# Fitting a nanobody to the end of a helix

An arginine sits near the end of a helix in a Bacillota protein annotated for dinitrogenase iron-molybdenum cofactor biosynthesis. That helix tip and the loops around it formed the target site for this nanobody. Each reported effect rests on how a predicted interface was rated, so structures and outcomes alike are computed, not measured.

Target sequence: MKIAVTAQGPTLDSAIDPRFGRCRYLILADTLANDWTAIPNPVLGEPGGAGIAMAQRLAQEKVEALITGNVGPNAARALSAGGIPVYIAGGGTVRQALGDFREGRLAAASGPTVSAHSGT

Starting nanobody: QVQLVESGGGLVQAGGTLKLSCAASGSTSGIYNMAWYRQAPGKQRELVASIFTPGITFYADSVKGRFTISKDNAENTLYLRMNSLKPEDTAVYYCKASQNRGRSVDPYWGQGTQVTVSS

Modelled complex:
């Protein structure tokens, strides 16, 4: 089971990146075991639509859940269409967010967490 | 309000098997995660296993491969099948549910069921 986390850096001790489409790194963790990889944002060069492109990439990676700070309306629709539930971390490290997720402490997003104006 | 009632605890010999149940009742809409925790005397409560809708599971390293968490969504009942039990598994086992309330999560806890594993 694969969990995606948006991060400011390439390790579990990196801070959460609250931006979904424009995050610095994507951390891919398998079932919260000690098996994880980090990749630089694979869609960072996309002209517009970064949130949609990232949602498509997560679906291609067969990601089963996303942990991030915020998602915009278009990204939220794309994640929903891909069957990827979103959980909101308020801050802290990737490691802390994965622990909070395991313990059911992260709220599930039911839709966008920012308005369309934010460009997130 | 969500009410959680655990059952199935008891005394068992090392190497034995038990199946715990947790029935959820009340206003259960929005529950997206259920879990088993345990607390041994003098120890902190620890996560044993958890399950998310639609079926994502996590296990503590100490129980991986021996314990199986499952949920019957029609009956709103959480299970823990515990195989190859060890004396160190002796604890009170608690059921927990996490209910999504928009941007926050409400936790609910059961009263616990005692599991005692004799050597």
């Amino acid at each position: 089971m694969k969990i995606a986390v948006t991060a400011q850096g390439p390790t579990l001790d990196s801070a959460i990146d609250p931006r979904f489409g424009r995050c610095r790194y994507l951390i891919l963790a398998d079932t919260l075991a000690n098996d994880w990889t980090a990749i630089p944002n694979p869609v960072l060069g996309e002209p517009g639509g970064a949130g949609i492109a990232m949602a498509q990439r997560l679906a291609q990676e067969k990601v089963e859940a996303l942990i991030t700070g915020n998602v915009g309306p278009n990204a939220a629709r794309a994640l929903s269409a891909g069957g990827i539930p979103v959980y909101i971390a308020g801050g802290g490290t990737v490691r802390q967010a994965l622990g909070d997720f395991r313990e059911g402490r992260l709220a599930a997003a039911s839709g966008p967490t920012v308005s369309a104006h934010s460009g997130t | 309000q969500v009410q959680l009632v655990e059952s199935g605890g008891g005394l068992v010999q090392a190497g034995g098997t038990l199946k715990l149940s947790c029935a959820a009742s009340g206003s259960t809409s929005g529950i997206y995660n259920m879990a088993w925790y345990r607390q041994a005397p003098g120890k902190q409560r620890e996560l044993v296993a958890s399950i998310f809708t639609p079926g994502i599971t996590f296990y503590a390293d100490s129980v991986k491969g021996r314990f199986t968490i499952s949920k019957d969504n029609a009956e709103n009942t959480l299970y823990l099948r515990m195989n190859s039990l060890k004396p160190e598994d002796t604890a009170v086992y608690y059921c927990k549910a996490s209910q999504n309330r928009g941007r926050s999560v409400d936790p609910y806890w059961g009263q616990g069921t005692q599991v005692t594993v004799s050597s």

Numbering runs sequentially along each chain, with no antibody scheme. The arginine is target R102, and the helix ends at E103, giving way to a loop from G104 to A108. In the starting model, binder L47 and F58 lay against R102, while S50 hydrogen-bonded to its backbone. Binder Y37 and K96 bonded to target E103, and F52 rested on target Y87 and F101.

Every substitution below was made in the binder, and each trial was compared with the parent, the best design up to that point.

## Trial 1: N33H + T57Y

N33H + T57Y came out far ahead in the prediction and became the parent. In CDR1, N33 had only leaned on target G104. Histidine kept that contact, reached E103, and hydrogen-bonded to the backbone of R102 and G104. A helix end leaves backbone groups exposed, which plausibly suits a flat ring with polar nitrogens. In CDR2, Y57 met target M1 and L32, where threonine had made no lasting contact, so either substitution could have contributed.

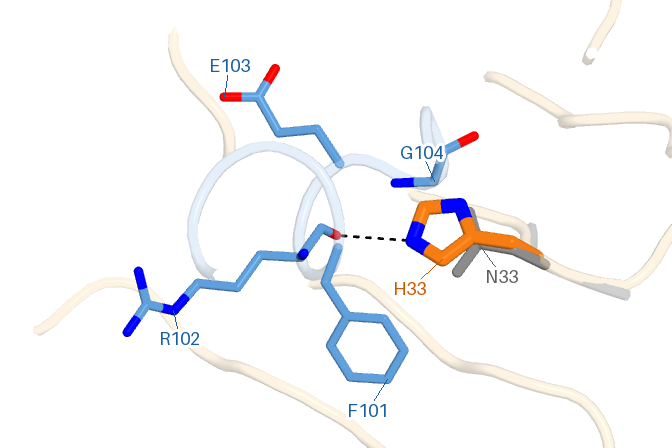
N33H beside target F101, R102, E103 and G104, with the old side chain in gray, the new one in orange and target residues in blue. Here and below, any dashes link polar atoms that lie close in one sampled model; the discussion ignores those that don't recur across predictions.

## Trial 2: I56F + Y57T + N100Q

Predicted affinity rose with I56F + Y57T + N100Q, and all three were carried forward. In CDR3, the longer Q100 kept asparagine's hydrogen bond to the target A108 backbone and also lay along A107 and A108, a possible source of the gain. F56 touched only target M1, whereas isoleucine had also reached I3 and E64. Restoring T57 gave up the tyrosine's contacts, which were evidently dispensable in this combination.

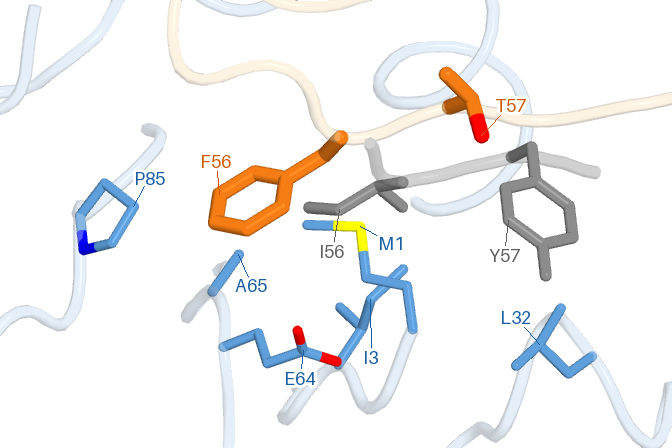
I56F and Y57T near target M1, I3, L32 and E64.

## Trial 3: F58M + G102Q

F58M + G102Q ranked far worse. M58 touched target T31 and R102 just as phenylalanine had, and binder position 102 stayed off the target. Yet the backbone hydrogen bonds from binder H33 to target G104 and from S50 to R102 disappeared. A flat ring may brace the target arginine better than flexible methionine, although losing a glycine could also have strained CDR3.

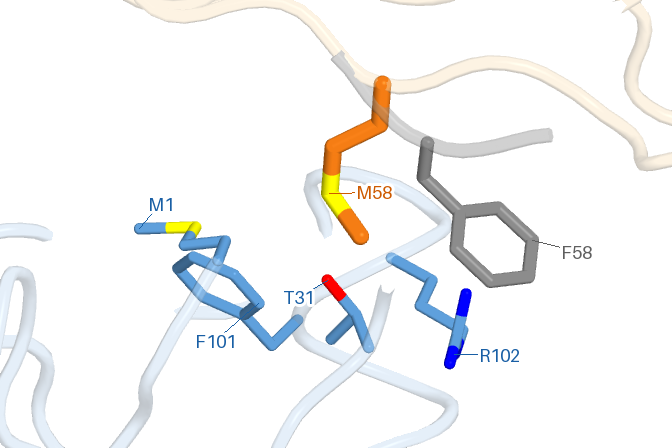
F58M with target M1, T31, F101 and R102.

## Trial 4: H33R + F52M + F56H

H33R + F52M + F56H was predicted to diminish binding sharply. R33 still bonded to the target backbone, but at R102 and E103 instead of R102 and G104. M52 kept target F101 and lost Y87, H56 added target E64, and binder S50 let go of the R102 backbone. Trading rigid rings at 33 and 52 for flexible chains may have loosened the fit.

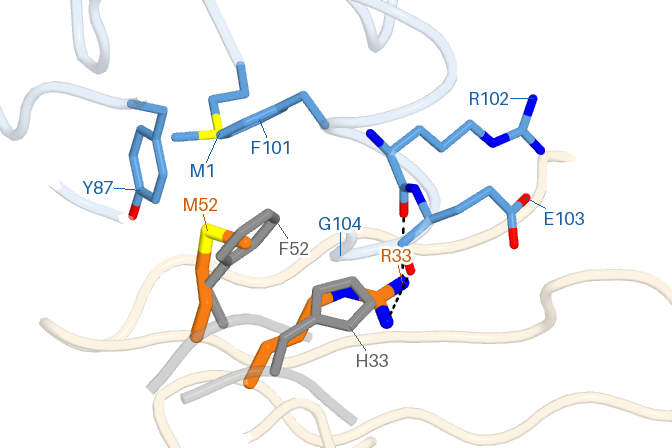
H33R and F52M among target Y87, F101, R102, E103 and G104.

## Trial 5: S50R + F58L

With S50R + F58L, predicted affinity fell steeply. L58 retained target T31 and R102, and R50 bonded to the backbone of both R102 and E103. However, the nanobody shifted, breaking the bonds from binder Y32 to the target G104 and L106 backbone and from H33 to R102. Arginine may simply be too long for the serine's space, gaining contacts at its neighbours' expense.

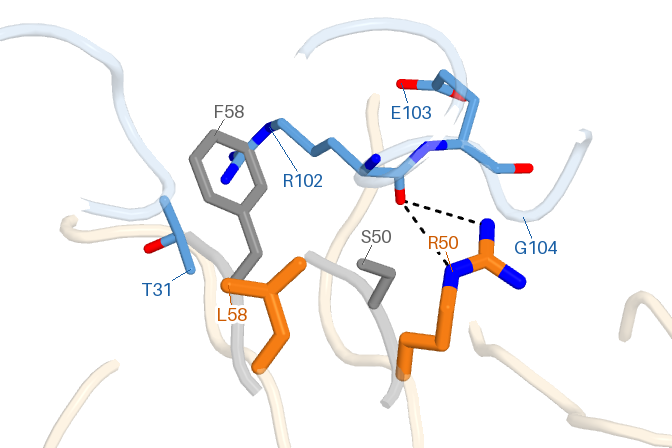
F58L and S50R next to target T31, R102, E103 and G104.

## Trial 6: G30K + F56Y

G30K + F56Y came out behind in the prediction. Like the glycine it replaced in CDR1, K30 found no lasting partner. Y56 kept target M1 and added E64. No contact was lost, so the contacts leave this decline unexplained.

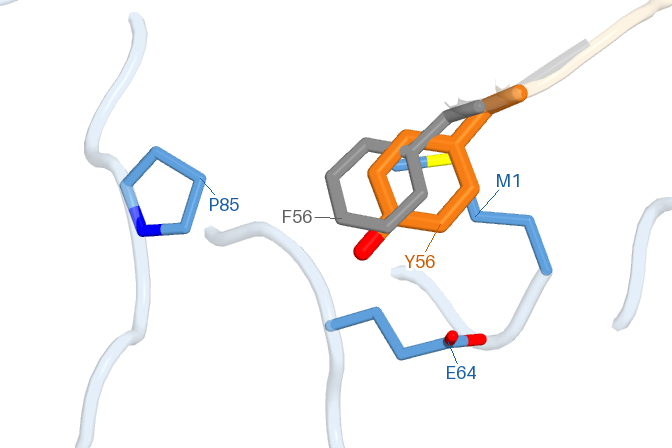
F56Y near target M1, E64 and P85.

## Trial 7: S50R + F58W

S50R + F58W ranked far below the parent, and the model could not place the nanobody reliably. S50 and F58 had both engaged target R102, one at its backbone and the other through close contact. Enlarging both probably overcrowded that spot, though there was no dependable structure to confirm it.

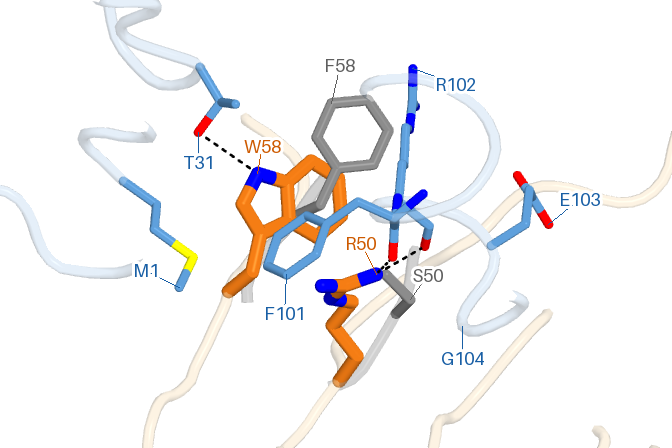
F58W and S50R with target T31, F101, R102 and E103.

## Trial 8: F58E + S98T + V105F

F58E + S98T + V105F was expected to hurt badly, and the binding orientation became uncertain. Glutamate might seem a natural partner for target R102, but it removed the broad ring that had lain there. In CDR3, threonine added a branch where S98 had bonded to the target G104 backbone, and phenylalanine added bulk where V105 had met target A107. Any of these could have been responsible.

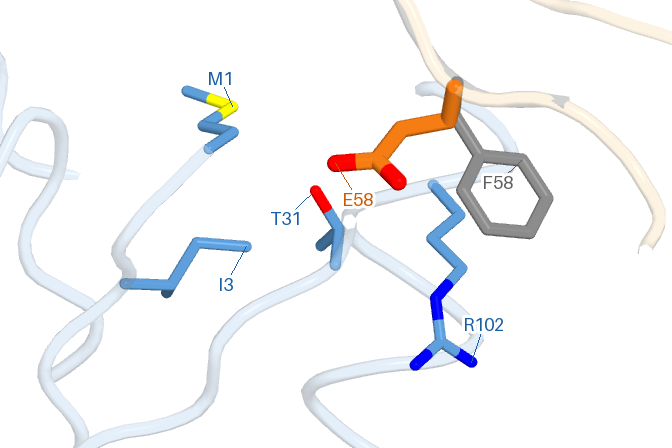
F58E, laid onto the parent's pose, near target M1, T31 and R102.

## Trial 9: S50D + F52L + G102V

The prediction put S50D + F52L + G102V far behind, with no trustworthy arrangement of the complex. Aspartate replaced the hydroxyl that had bonded to the target R102 backbone. It cannot ordinarily donate a hydrogen bond, and nearby target E103 may have repelled it. Leucine removed the ring that had spanned target Y87 and F101, while valine likely stiffened CDR3 at a position outside the interface.

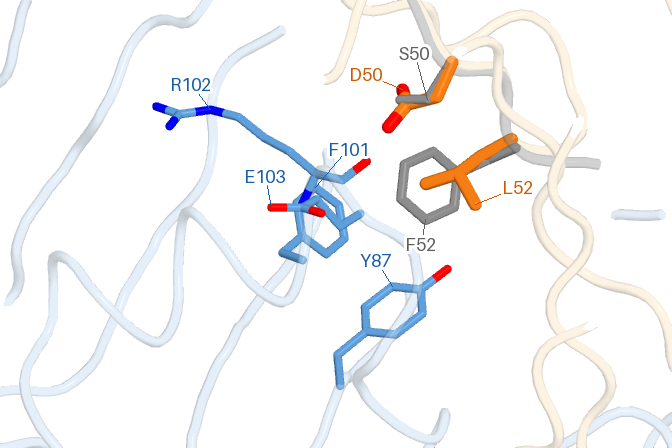
F52L and S50D, laid onto the parent's pose, with target Y87, F101, R102 and E103.

## Trial 10: Y32H + S50R + F52W

Y32H + S50R + F52W brought a large fall in predicted affinity. H32 touched target A108 in place of the tyrosine's partners, Y87, G104 and L106. W52 left target Y87, kept F101 and gained M1 and R102, while R50 again bonded to the R102 and E103 backbone. The nanobody moved, and H33 lost its backbone hydrogen bonds. As in trial 5, extra bulk seems to have displaced CDR1.

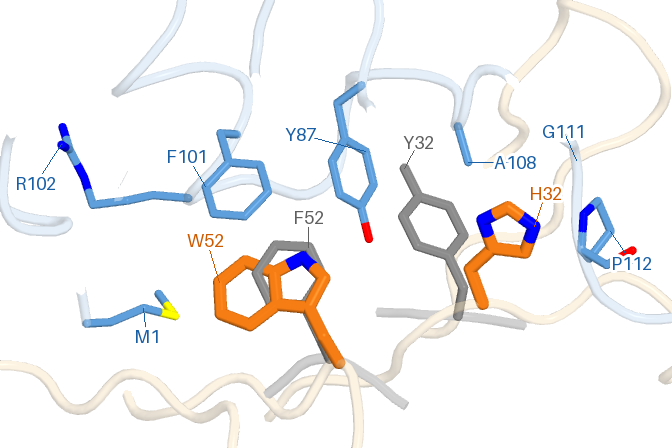
F52W and Y32H with target M1, Y87, F101, R102 and A108.

## Trial 11: G30R + H33L + S98A

G30R + H33L + S98A ranked much worse. R30 did not engage the target. L33 still touched target E103 and G104, and A98 still touched G104, but neither side chain could form the backbone hydrogen bonds of H33 and S98. This suggests that filling the space is not enough where the target's backbone needs polar partners.

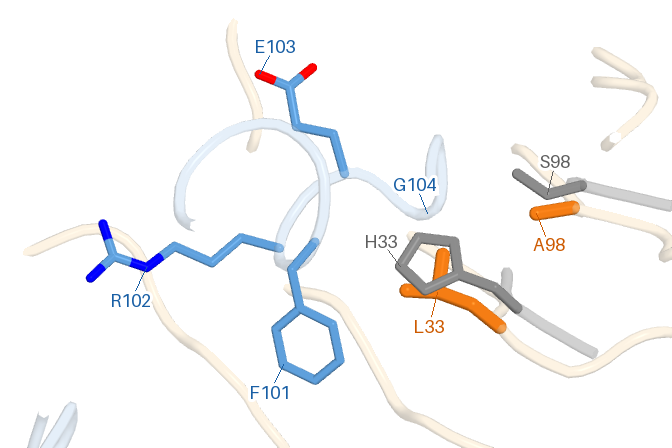
H33L and S98A beside target R102, E103 and G104.

## Trial 12: S50N + S98T

S50N + S98T was predicted to weaken binding greatly, leaving the nanobody without a convincing placement. Both substitutions were conservative and kept the ability to hydrogen-bond. The serines, though, had sat directly against the target backbone at R102 and G104, and one or both sites may lack room for even a slightly larger group.

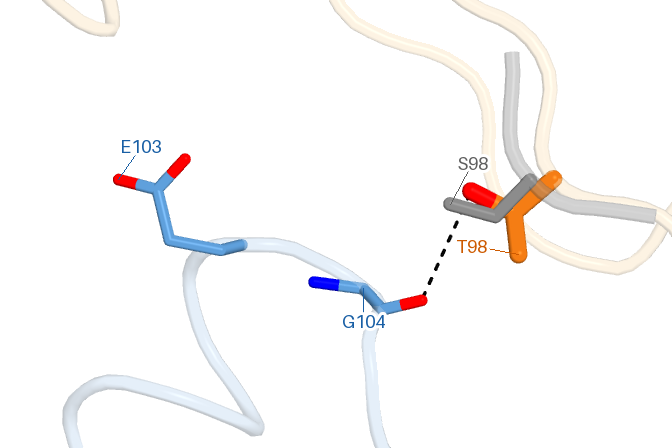
S98T next to target E103 and G104.

## Trial 13: G30S + S98G

G30S + S98G ranked worse than the parent. S30 gained a contact with target T113, but G98 lost both the hydrogen bond and the close contact that serine had made with target G104. Binder Y32 also slipped off target Y87. Together with the threonine and alanine variants, this suggests that position 98 needs a small side chain with a hydroxyl.

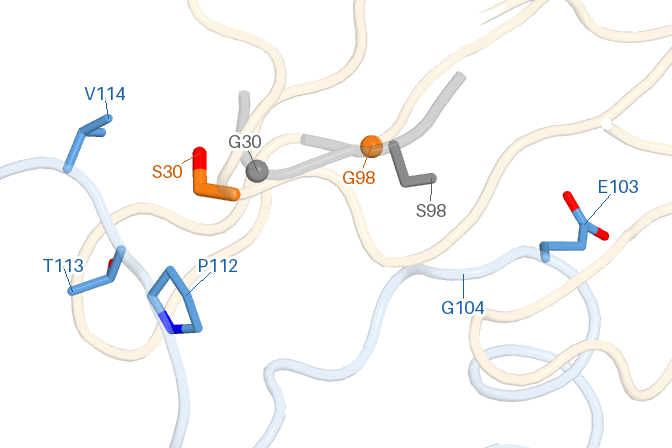
S98G and G30S near target E103, G104, P112 and T113.

## Trial 14: Y32N + P54I

Y32N + P54I was predicted to boost binding, and the variant became the parent. N32 gave up the tyrosine's contact with target Y87 and its backbone bonds to G104 and L106. In CDR2, I54 settled against target P85, where the binder's proline had made no lasting contact, and binder V105 reached target R105. Isoleucine makes a reasonable hydrophobic partner for a proline ring and may have driven the gain, but it was not tested alone. Y32 was dispensable here despite looking well connected.

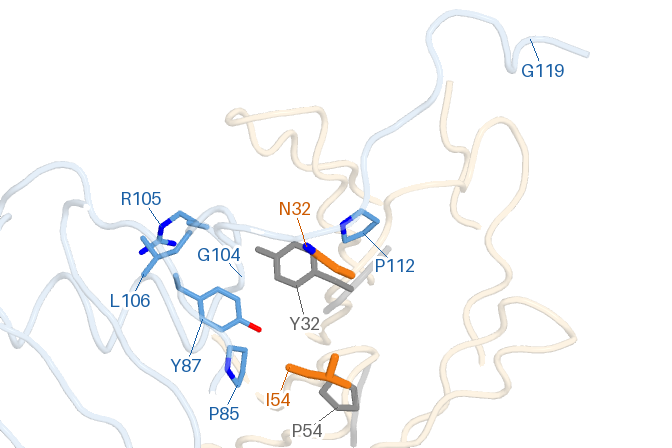
Y32N and P54I with target P85, Y87, G104, R105 and L106.

## Trial 15: H33L + F56I

Predicted affinity dropped with H33L + F56I. Leucine again preserved contact with target E103 and G104 while losing the histidine's backbone hydrogen bonds. In this parent, F56 spanned target M1, E64 and P85, and the smaller isoleucine missed P85. Either loss could explain the result.

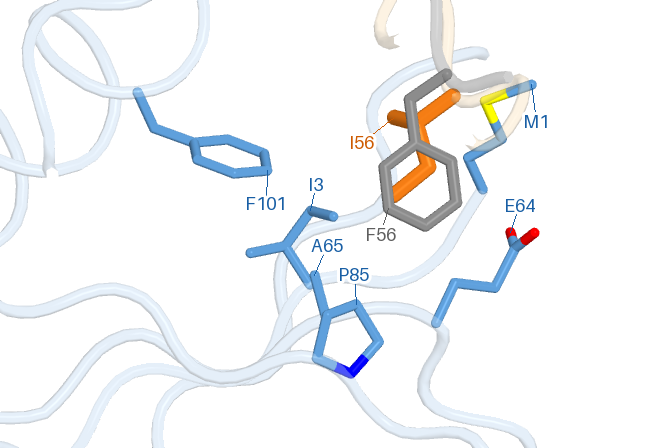
F56I near target M1, E64 and P85.

## Trial 16: F56Q + F58H

F56Q + F58H came out well behind in the prediction, by a large margin, and the model settled on no reliable binding mode. Both phenylalanines became polar, removing hydrophobic cover from target M1 and P85 at position 56 and from R102 at position 58. Histidine kept a flat ring, but a smaller and more polar one may be a poor stand-in.

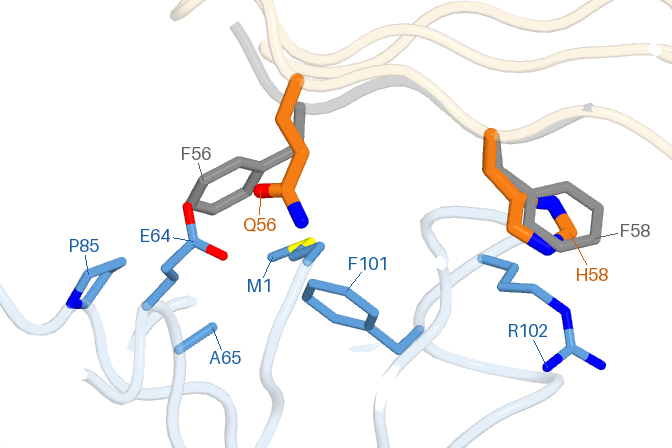
F56Q and F58H, laid onto the parent's pose, with target M1, E64, P85 and R102.

## Trial 17: S29D + R103W

S29D + R103W was expected to hurt binding. Position 29 in CDR1 stayed away from the target. In CDR3, binder R103 had only grazed target A107, and tryptophan leaned on target A109 instead. Binder Q100 meanwhile lost its close contact with target A108, so the large ring may have disturbed its neighbour's fit.

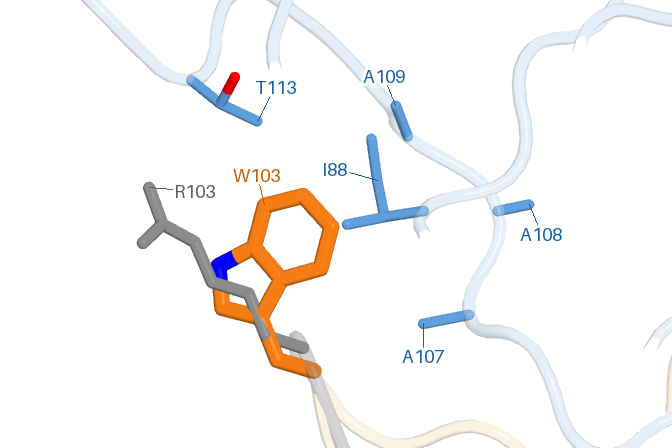
R103W beside target A107, A108 and A109.

## The resulting design

The best design came from trial 14 and carried Y32N + N33H + P54I + I56F + N100Q. It ranked far better than the start, with a confidently predicted interface.

Final sequence: QVQLVESGGGLVQAGGTLKLSCAASGSTSGINHMAWYRQAPGKQRELVASIFTIGFTFYADSVKGRFTISKDNAENTLYLRMNSLKPEDTAVYYCKASQQRGRSVDPYWGQGTQVTVSS

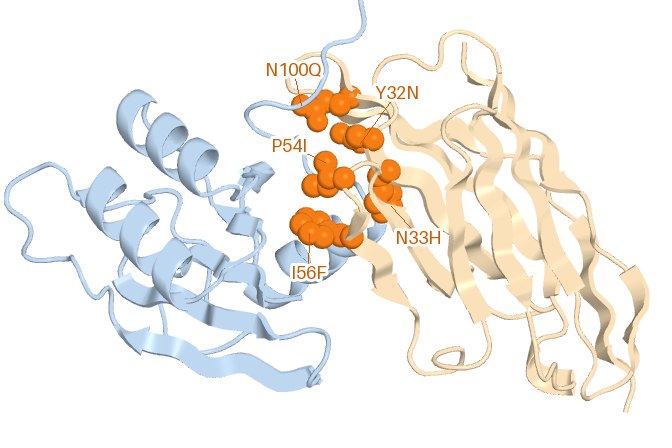
The whole final complex, with the target in pale blue, the binder in pale orange and side chains that differ from the start as orange spheres.

## What this target wants

Substitutions always came in groups, so preferences at single positions are inferences. Above all, the predictions favored precise hydrogen bonding to the target backbone from R102 to G104. That meant histidine at binder position 33 and small serines at 50 and 98, alongside the unchanged K96 and Y37 at target E103.

Around this polar centre, they favored phenylalanine at binder 52 against target Y87 and F101, and at 58, together with L47, against target R102. At the edges, hydrophobic I54 and F56 covered the patch around target P85 and M1, while Q100 and V105 followed the target loop from R105 to A108.

The predictions argued against enlarging either serine, replacing the phenylalanines at 52 and 58, or removing hydrogen-bonding groups at 33 and 98. Extra contacts were generally a poor trade when they came with a looser hold on the backbone at the helix tip.